User: The target is a HIT-like protein from Desulfovibrionales: MPIADSECIFCKIVAGEIPCAKVFESDTVLAFLDIAPVHPGHALVLPKDHHPTLMDIPPALGNDLFKALSAVGGAVMEATGADGLNLMQNNYEAAGQLVHHAHFHLIPRFADDGLKLWAQSSYETPDHMQKLAATIAGLLK

The starting design is a 64-residue minibinder: SELIRELEYLYKQFNKSKDKKERKKLLKKFKKAFKEIKKSNDPQDRNAYSIFAWFLIDMEKQLQ

Predicted structure:
């Protein structure tokens, strides 16, 4: 049984209620072009089931998603002549997620396109990084 | 930004409403705010643009 949210715009696109420029479809994954792209060819890849974030996606979908991301990414680069490709997935408002249906951006990039990556920071003390790594590792089981 | 929050709020209220007059007023307000985000040079507003374009398509389709 598919998981859907009737108020989710991506669920509506998956259901065919809102048209899209589809580039890939399987039983579990849909990919289509972003309608206000960073550059033409900017695609979205998403599980058809409504999973709000990366952490909500069942691991069983991993192969389906990765195959789609890899195949669509290659096709986007070839079709656009891109010099590079960003894979980006945002979770929660602070990271820029507005639609709570997990989706992956494949963004063609070009030399000198003027777009910048994230600013960098540093750790406060030499052991801060090691303590944080231990904390994160301890939370994984 | 304030524009992102306003657009999200208007879409949410539109979907909650069952009154056609109210939905038309909300769409009109949404279109005004959408024009402003279209002009914005704020990177966050520009990154949100496509989502709101889909919201607009959805709202217009619902009122047909």
């Amino acid at each position: 049984m598919p998981i859907a949210d009737s108020e989710c715009i991506f669920c509506k696109i998956v259901a065919g209620e809102i048209p899209c420029a589809k580039v890939f479809e399987s039983d579990t994954v849909l990919a289509f072009l972003d309608i206000a792209p960073v550059h033409p060819g900017h695609a979205l890849v998403l599980p058809k089931d409504h999973h709000p974030t990366l952490m909500d996606i069942p691991p069983a979908l991993g192969n389906d998603l990765f195959k789609a991301l890899s195949a669509v990414g290659g096709a986007v680069m070839e079709a656009t002549g891109a010099d590079g490709l960003n894979l980006m997935q945002n979770n929660y408002e602070a990271a820029g997620q507005l639609v709570h249906h997990a989706h992956f951006h494949l963004i063609p990039r070009f030399a000198d396109d003027g777009l910048k990556l994230w600013a960098q920071s540093s750790y406060e003390t030499p052991d801060h990084m090691q303590k944080l790594a231990a904390t994160i590792a301890g939370l994984l089981k | 930004s304030e524009l992102i929050r306003e657009l999200e709020y208007l879409y949410k209220q539109f979907n909650k409403s069952k009154d056609k007059k109210e939905r038309k007023k909300l769409l009109k307000k949404f279109k005004k705010a959408f024009k402003e985000i279209k002009k914005s040079n704020d990177p966050q507003d520009r990154n949100a643009y496509s989502i709101f374009a889909w919201f607009l398509i959805d709202m217009e389709k619902q009122l047909q």

Where does it sit?

Reply: The target site spans helical I9, F10, K12 and I13, strand residues F32 and L44, and loops bearing E7, I18, D34–A36, L98 and V99. The binder's third helix supplies most contacts, with W54 among hydrophobic side chains and D58 salt-bridging target K12. Every structure and outcome here is computed, not measured.

User: Does binding rise after I4T, E8R and A53E?

Reply: No, predicted binding stays about flat, so the start remains the working design. R8 forms a salt bridge with target E93 and touches L98, but binder positions 4 and 51 lose that leucine. Gains and losses may cancel.

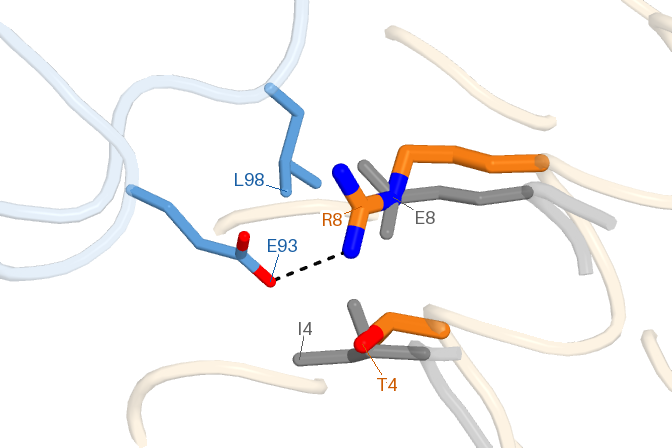
E8R and I4T near target E93 and L98, with old side chains gray, new ones orange and target residues blue. Throughout, dashed lines are the polar contacts of just the one model drawn; the text goes by what most predictions agree on, which may be fewer bonds.

User: Would ordering A53Y with K61Y give me a better binder?

Reply: No, a roughly equivalent one is predicted, so neither is kept. Tyrosine meets target I35 just as alanine does, and position 61 still only grazes target E17. The rings find no new partners.

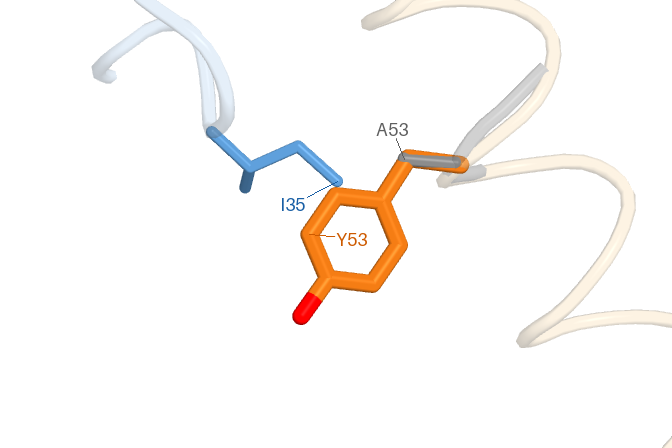
A53Y beside target I35.

User: Is the K16H, A48L variant stronger than the working design?

Reply: Yes, it is predicted stronger and becomes the working design. In the first helix, H16 hydrogen-bonds to target E7, where lysine has no stable contact. In the third, L48 reaches target L98, which alanine only brushes. Either could explain the gain.

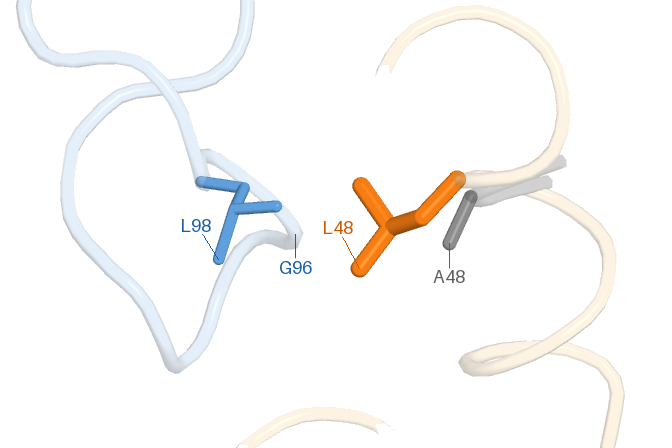
A48L with target G96 and L98.

User: Should E8H, A53S and F55L go into affinity maturation?

Reply: No, they seem to undermine predicted binding. H8 removes a like-charge pairing with target E93, but S53 nearly loses target I35, and L55 keeps target I9 while giving up L98 and V99. No single culprit is isolated.

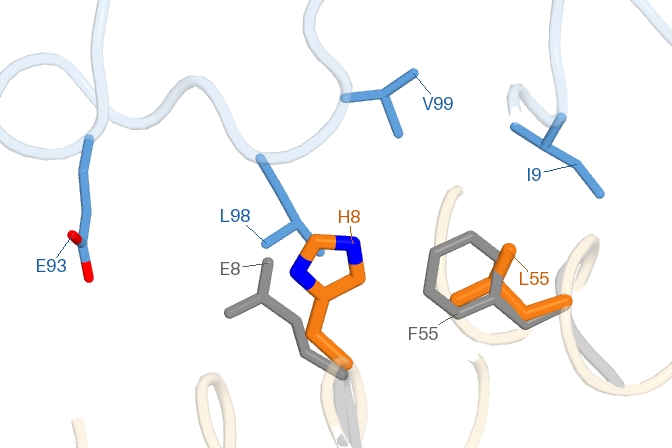
F55L and E8H with target I9, E93, L98 and V99.

User: Does binding rise after E8Q, H16R and W54L?

Reply: No, it falls in the prediction. Tryptophan touches target I9, F10, I13, F32, D34, I35 and L44; leucine retains only the isoleucines, probably underfilling the pocket. R16 also loses the hydrogen bond to target E7.

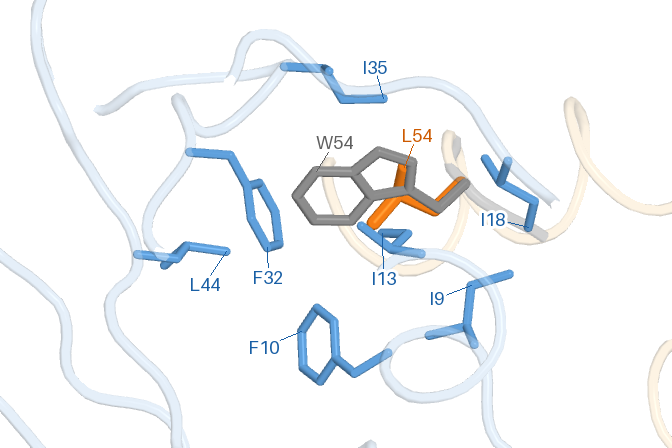
W54L among target I9, F10, I13, F32, I35 and L44.

User: Would Y11K with F55L give me a better binder?

Reply: No, a worse one is expected. K11 loses tyrosine's light touch on target E7, I9 and K12, and L55 again reaches only target I9. Both remove an aromatic ring, and either may matter.

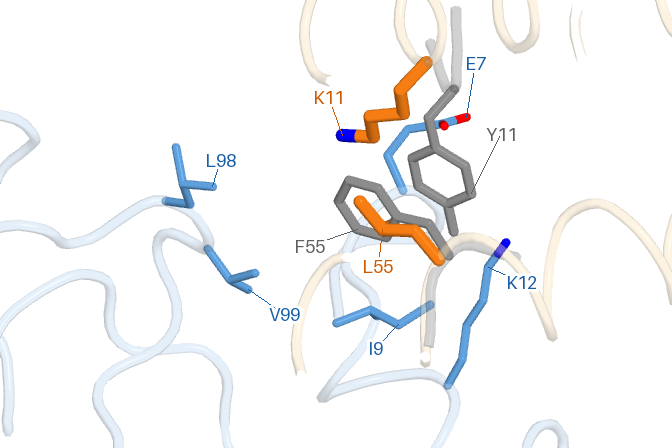
F55L and Y11K with target E7, I9, K12, L98 and V99.

User: Is the S50V, W54Q variant stronger?

Reply: No, it is predicted far weaker, with no reliable placement on the target. Valine cannot make serine's side-chain hydrogen bonds at target D34 and A36, and glutamine is small and polar for tryptophan's pocket. These are plausible causes, but there are no new contacts to check.

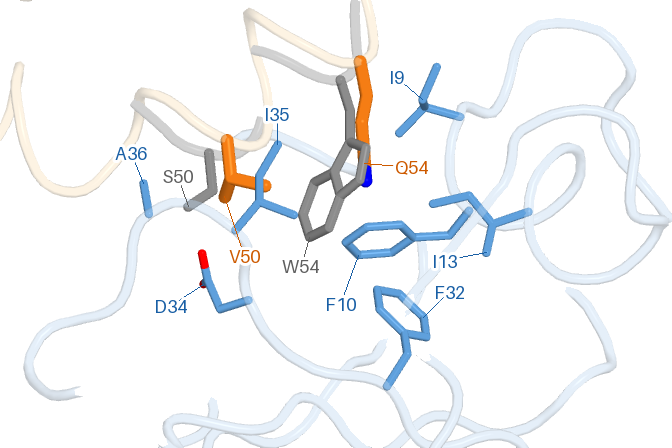
W54Q and S50V with target I9, F10, F32, D34 and A36.

User: Should S50N, F55A and I57L go forward?

Reply: They are optional, since predicted binding seems unaffected, and the working design stays. N50 preserves the hydrogen bond to target D34. A55 gives up most of phenylalanine's packing, perhaps offset by L57 reaching target P19 and binder Y11 engaging target I9 and K12.

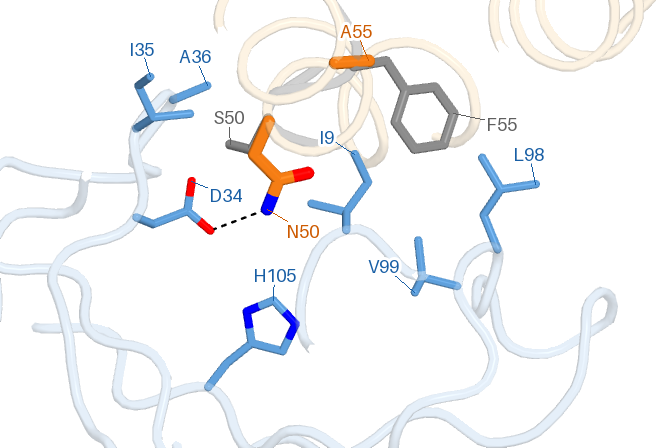
S50N and F55A with target I9, D34, A36, L98 and V99.

User: Does binding rise after E8D, I51F and F52M?

Reply: No, modelled binding falls. F51 trades target L98 for H103, while D8 and M52 still touch that leucine. The ring may fit less well than isoleucine, but the contacts leave the cause unclear.

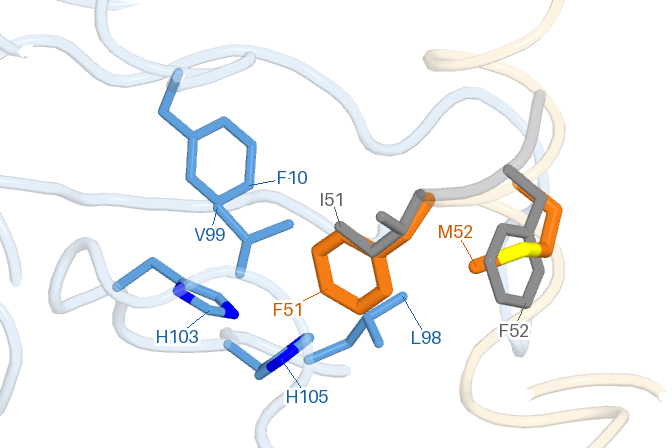
I51F and F52M with target F10, L98, V99 and H103.

User: Would N15V, F55M and K61I give me a better binder?

Reply: Yes, a better one is predicted, and all three enter the working design. V15 gains contact with target E7, binder R5 pairs with target E93, and binder Y11 engages target I9 and K12. I61 makes only glancing contacts. M55 touches just target I9, so losing target L98 and V99 cannot by itself explain the L55 results.

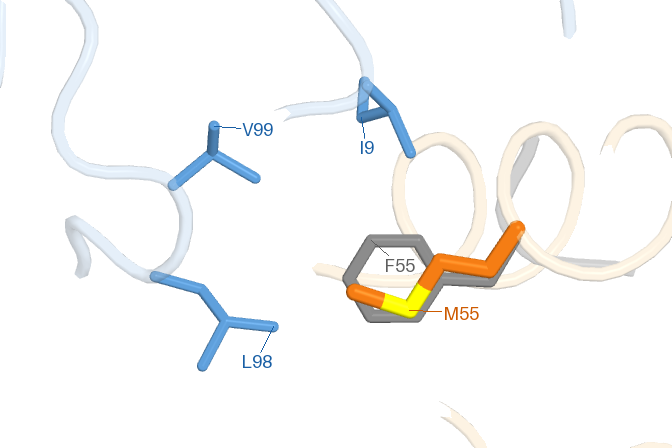
F55M with target I9, L98 and V99.

User: Is the R5Q, H16F, M55L variant stronger?

Reply: No, it is predicted far weaker. L55 still meets target I9, but Q5 loses the salt bridge to target E93, F16 cannot hydrogen-bond to target E7, and binder Y11 disengages. The first helix's loosened hold is a likely contributor.

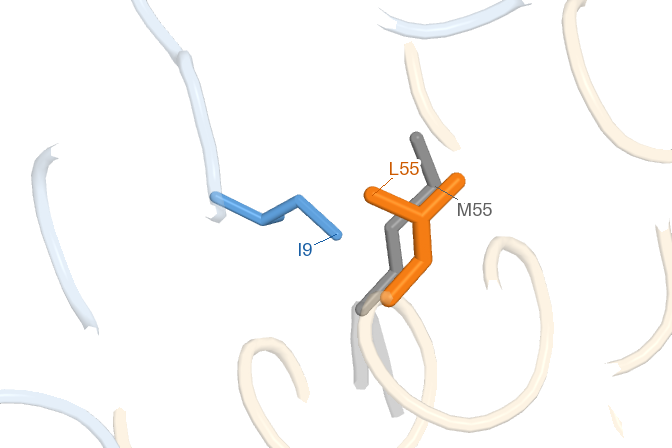
M55L beside target I9.

User: Should Y11H, L48F and Y49P go forward?

Reply: No, they seem to weaken modelled binding. H11 loses tyrosine's hydrogen bond to target K12 and barely reaches I9. F48 adds target G96, and P49 still touches target A36, though proline may disturb the helix.

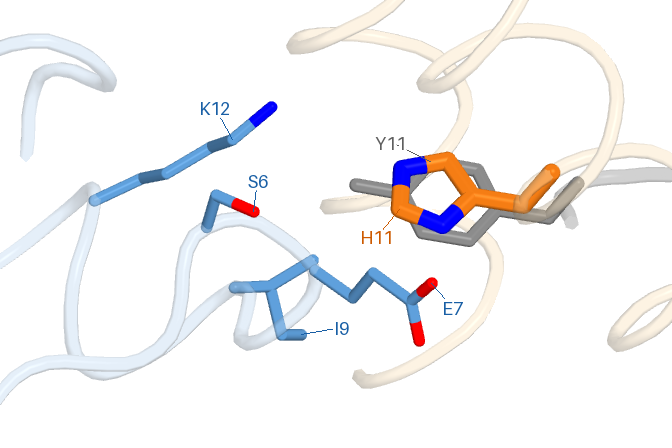
Y11H with target S6, E7, I9 and K12.

User: Does binding rise after L48K, F52Y and I61R?

Reply: No, predicted binding falls sharply. K48 and Y52 still touch target L98, and R61 adds a hydrogen bond to the target's E17 backbone, so the contacts don't explain the drop. A charge and a hydroxyl beside that leucine may be costly to bury.

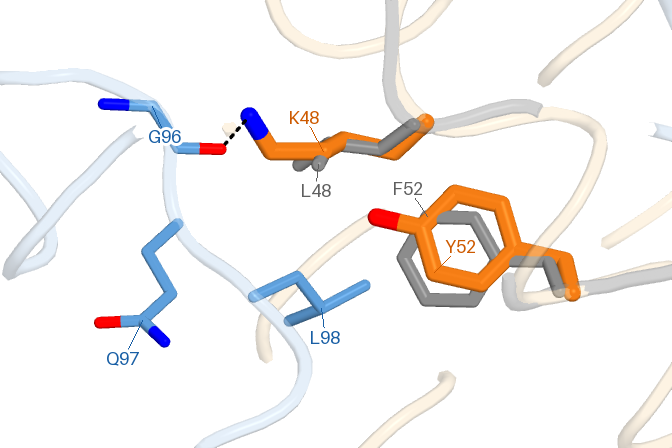
L48K and F52Y with target G96, Q97 and L98.

User: Would V15Q, W54V and I61K give me a better binder?

Reply: No, a worse one is predicted. Q15 adds hydrogen bonds to target E7 and K12, and K61 to target E17. But V54 loses target F10, I13, F32, D34 and L44, and binder R5 loses its salt bridge. Surface hydrogen bonds apparently cannot compensate.

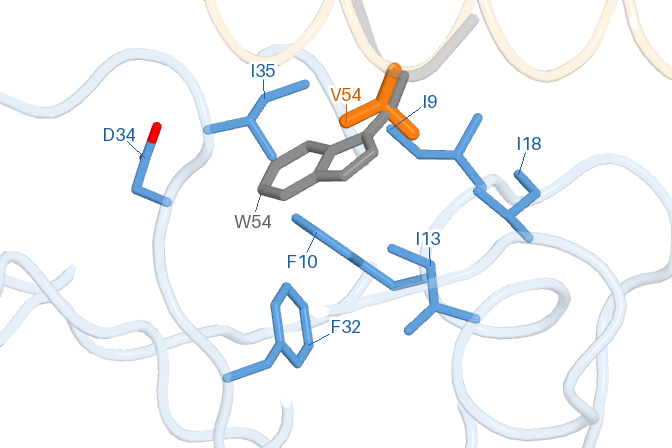
W54V among target I9, F10, I13, I18, F32 and I35.

User: Is the Y11W, Y49V, D58Y variant stronger?

Reply: Yes, it is predicted stronger and becomes the working design. W11 lies against target E7, I9 and K12, moving its hydrogen bond from the lysine to the glutamate's backbone. V49 keeps target A36. Y58 sacrifices the salt bridge but still rests on target K12 and I18. Broader aromatic packing may explain the gain.

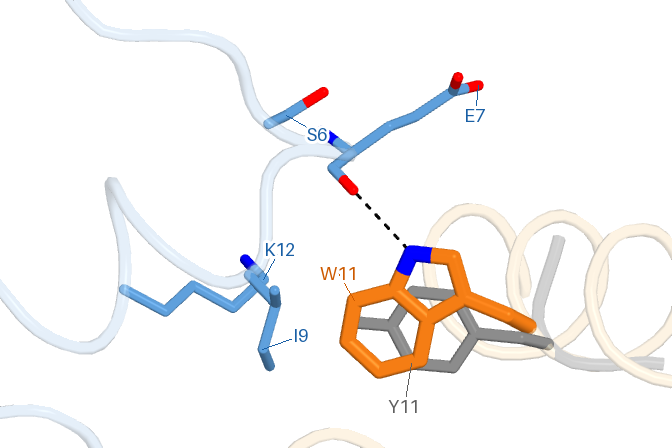
Y11W with target S6, E7, I9 and K12.

User: Should V15A, V49P and M55F go forward?

Reply: No, predicted binding suffers badly, and no trustworthy pose emerges. The changes shorten a contact with target E7, put proline in a helix and restore a ring beside target I9. Earlier designs accommodate F55, so proline or the combination seems more suspect.

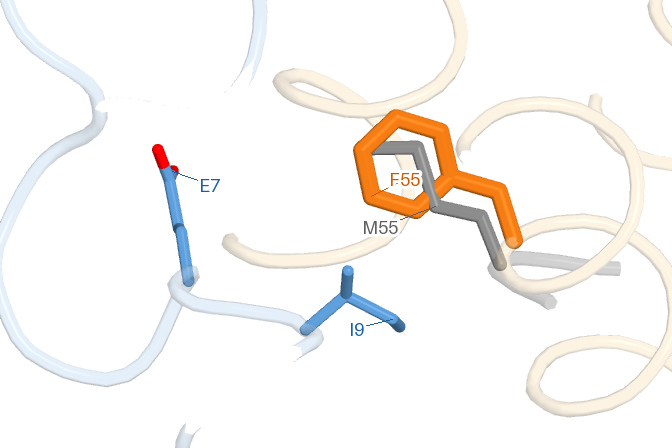
M55F with target E7 and I9.

User: Does binding rise after F52W and I57V?

Reply: No, computed binding falls. W52 still meets target L98, and V57 settles against target I18. The contacts show no clear reason for the decline.

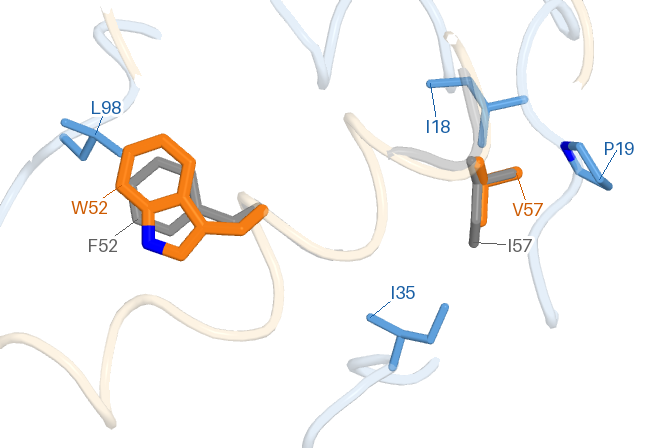
I57V and F52W with target I18, P19, I35 and L98.

User: Which design is best overall?

Reply: The working design, carrying Y11W, N15V, K16H, A48L, Y49V, F55M, D58Y and K61I. It has a confidently modelled interface and is predicted to bind far better than the start: SELIRELEYLWKQFVHSKDKKERKKLLKKFKKAFKEIKKSNDPQDRNLVSIFAWMLIYMEIQLQ

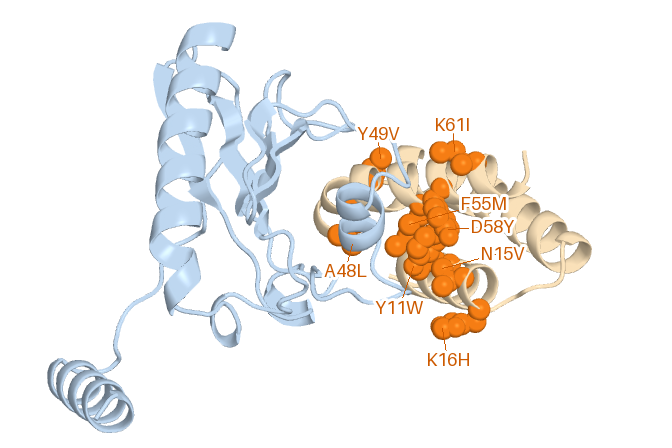
The final complex, with the target pale blue, the binder pale orange and changed side chains as orange spheres.

User: What does this target want from a binder?

Reply: The predictions favor tryptophan at binder position 54, filling the pocket around target F10, F32 and L44, and a hydrogen-bonding side chain at 50 for target D34. They favor hydrophobic L48, I51 and F52 against the target's L98–V99 loop, with M55 on target I9. Around target E7 and K12, they favor aromatic W11 and Y58, compact V15 and hydrogen-bonding H16.

They disfavor shrinking W54, replacing H16 with arginine or phenylalanine, proline at 49, leucine at 55, and making both 48 and 52 more polar. Every variant combines changes, so these single-position preferences remain inferences.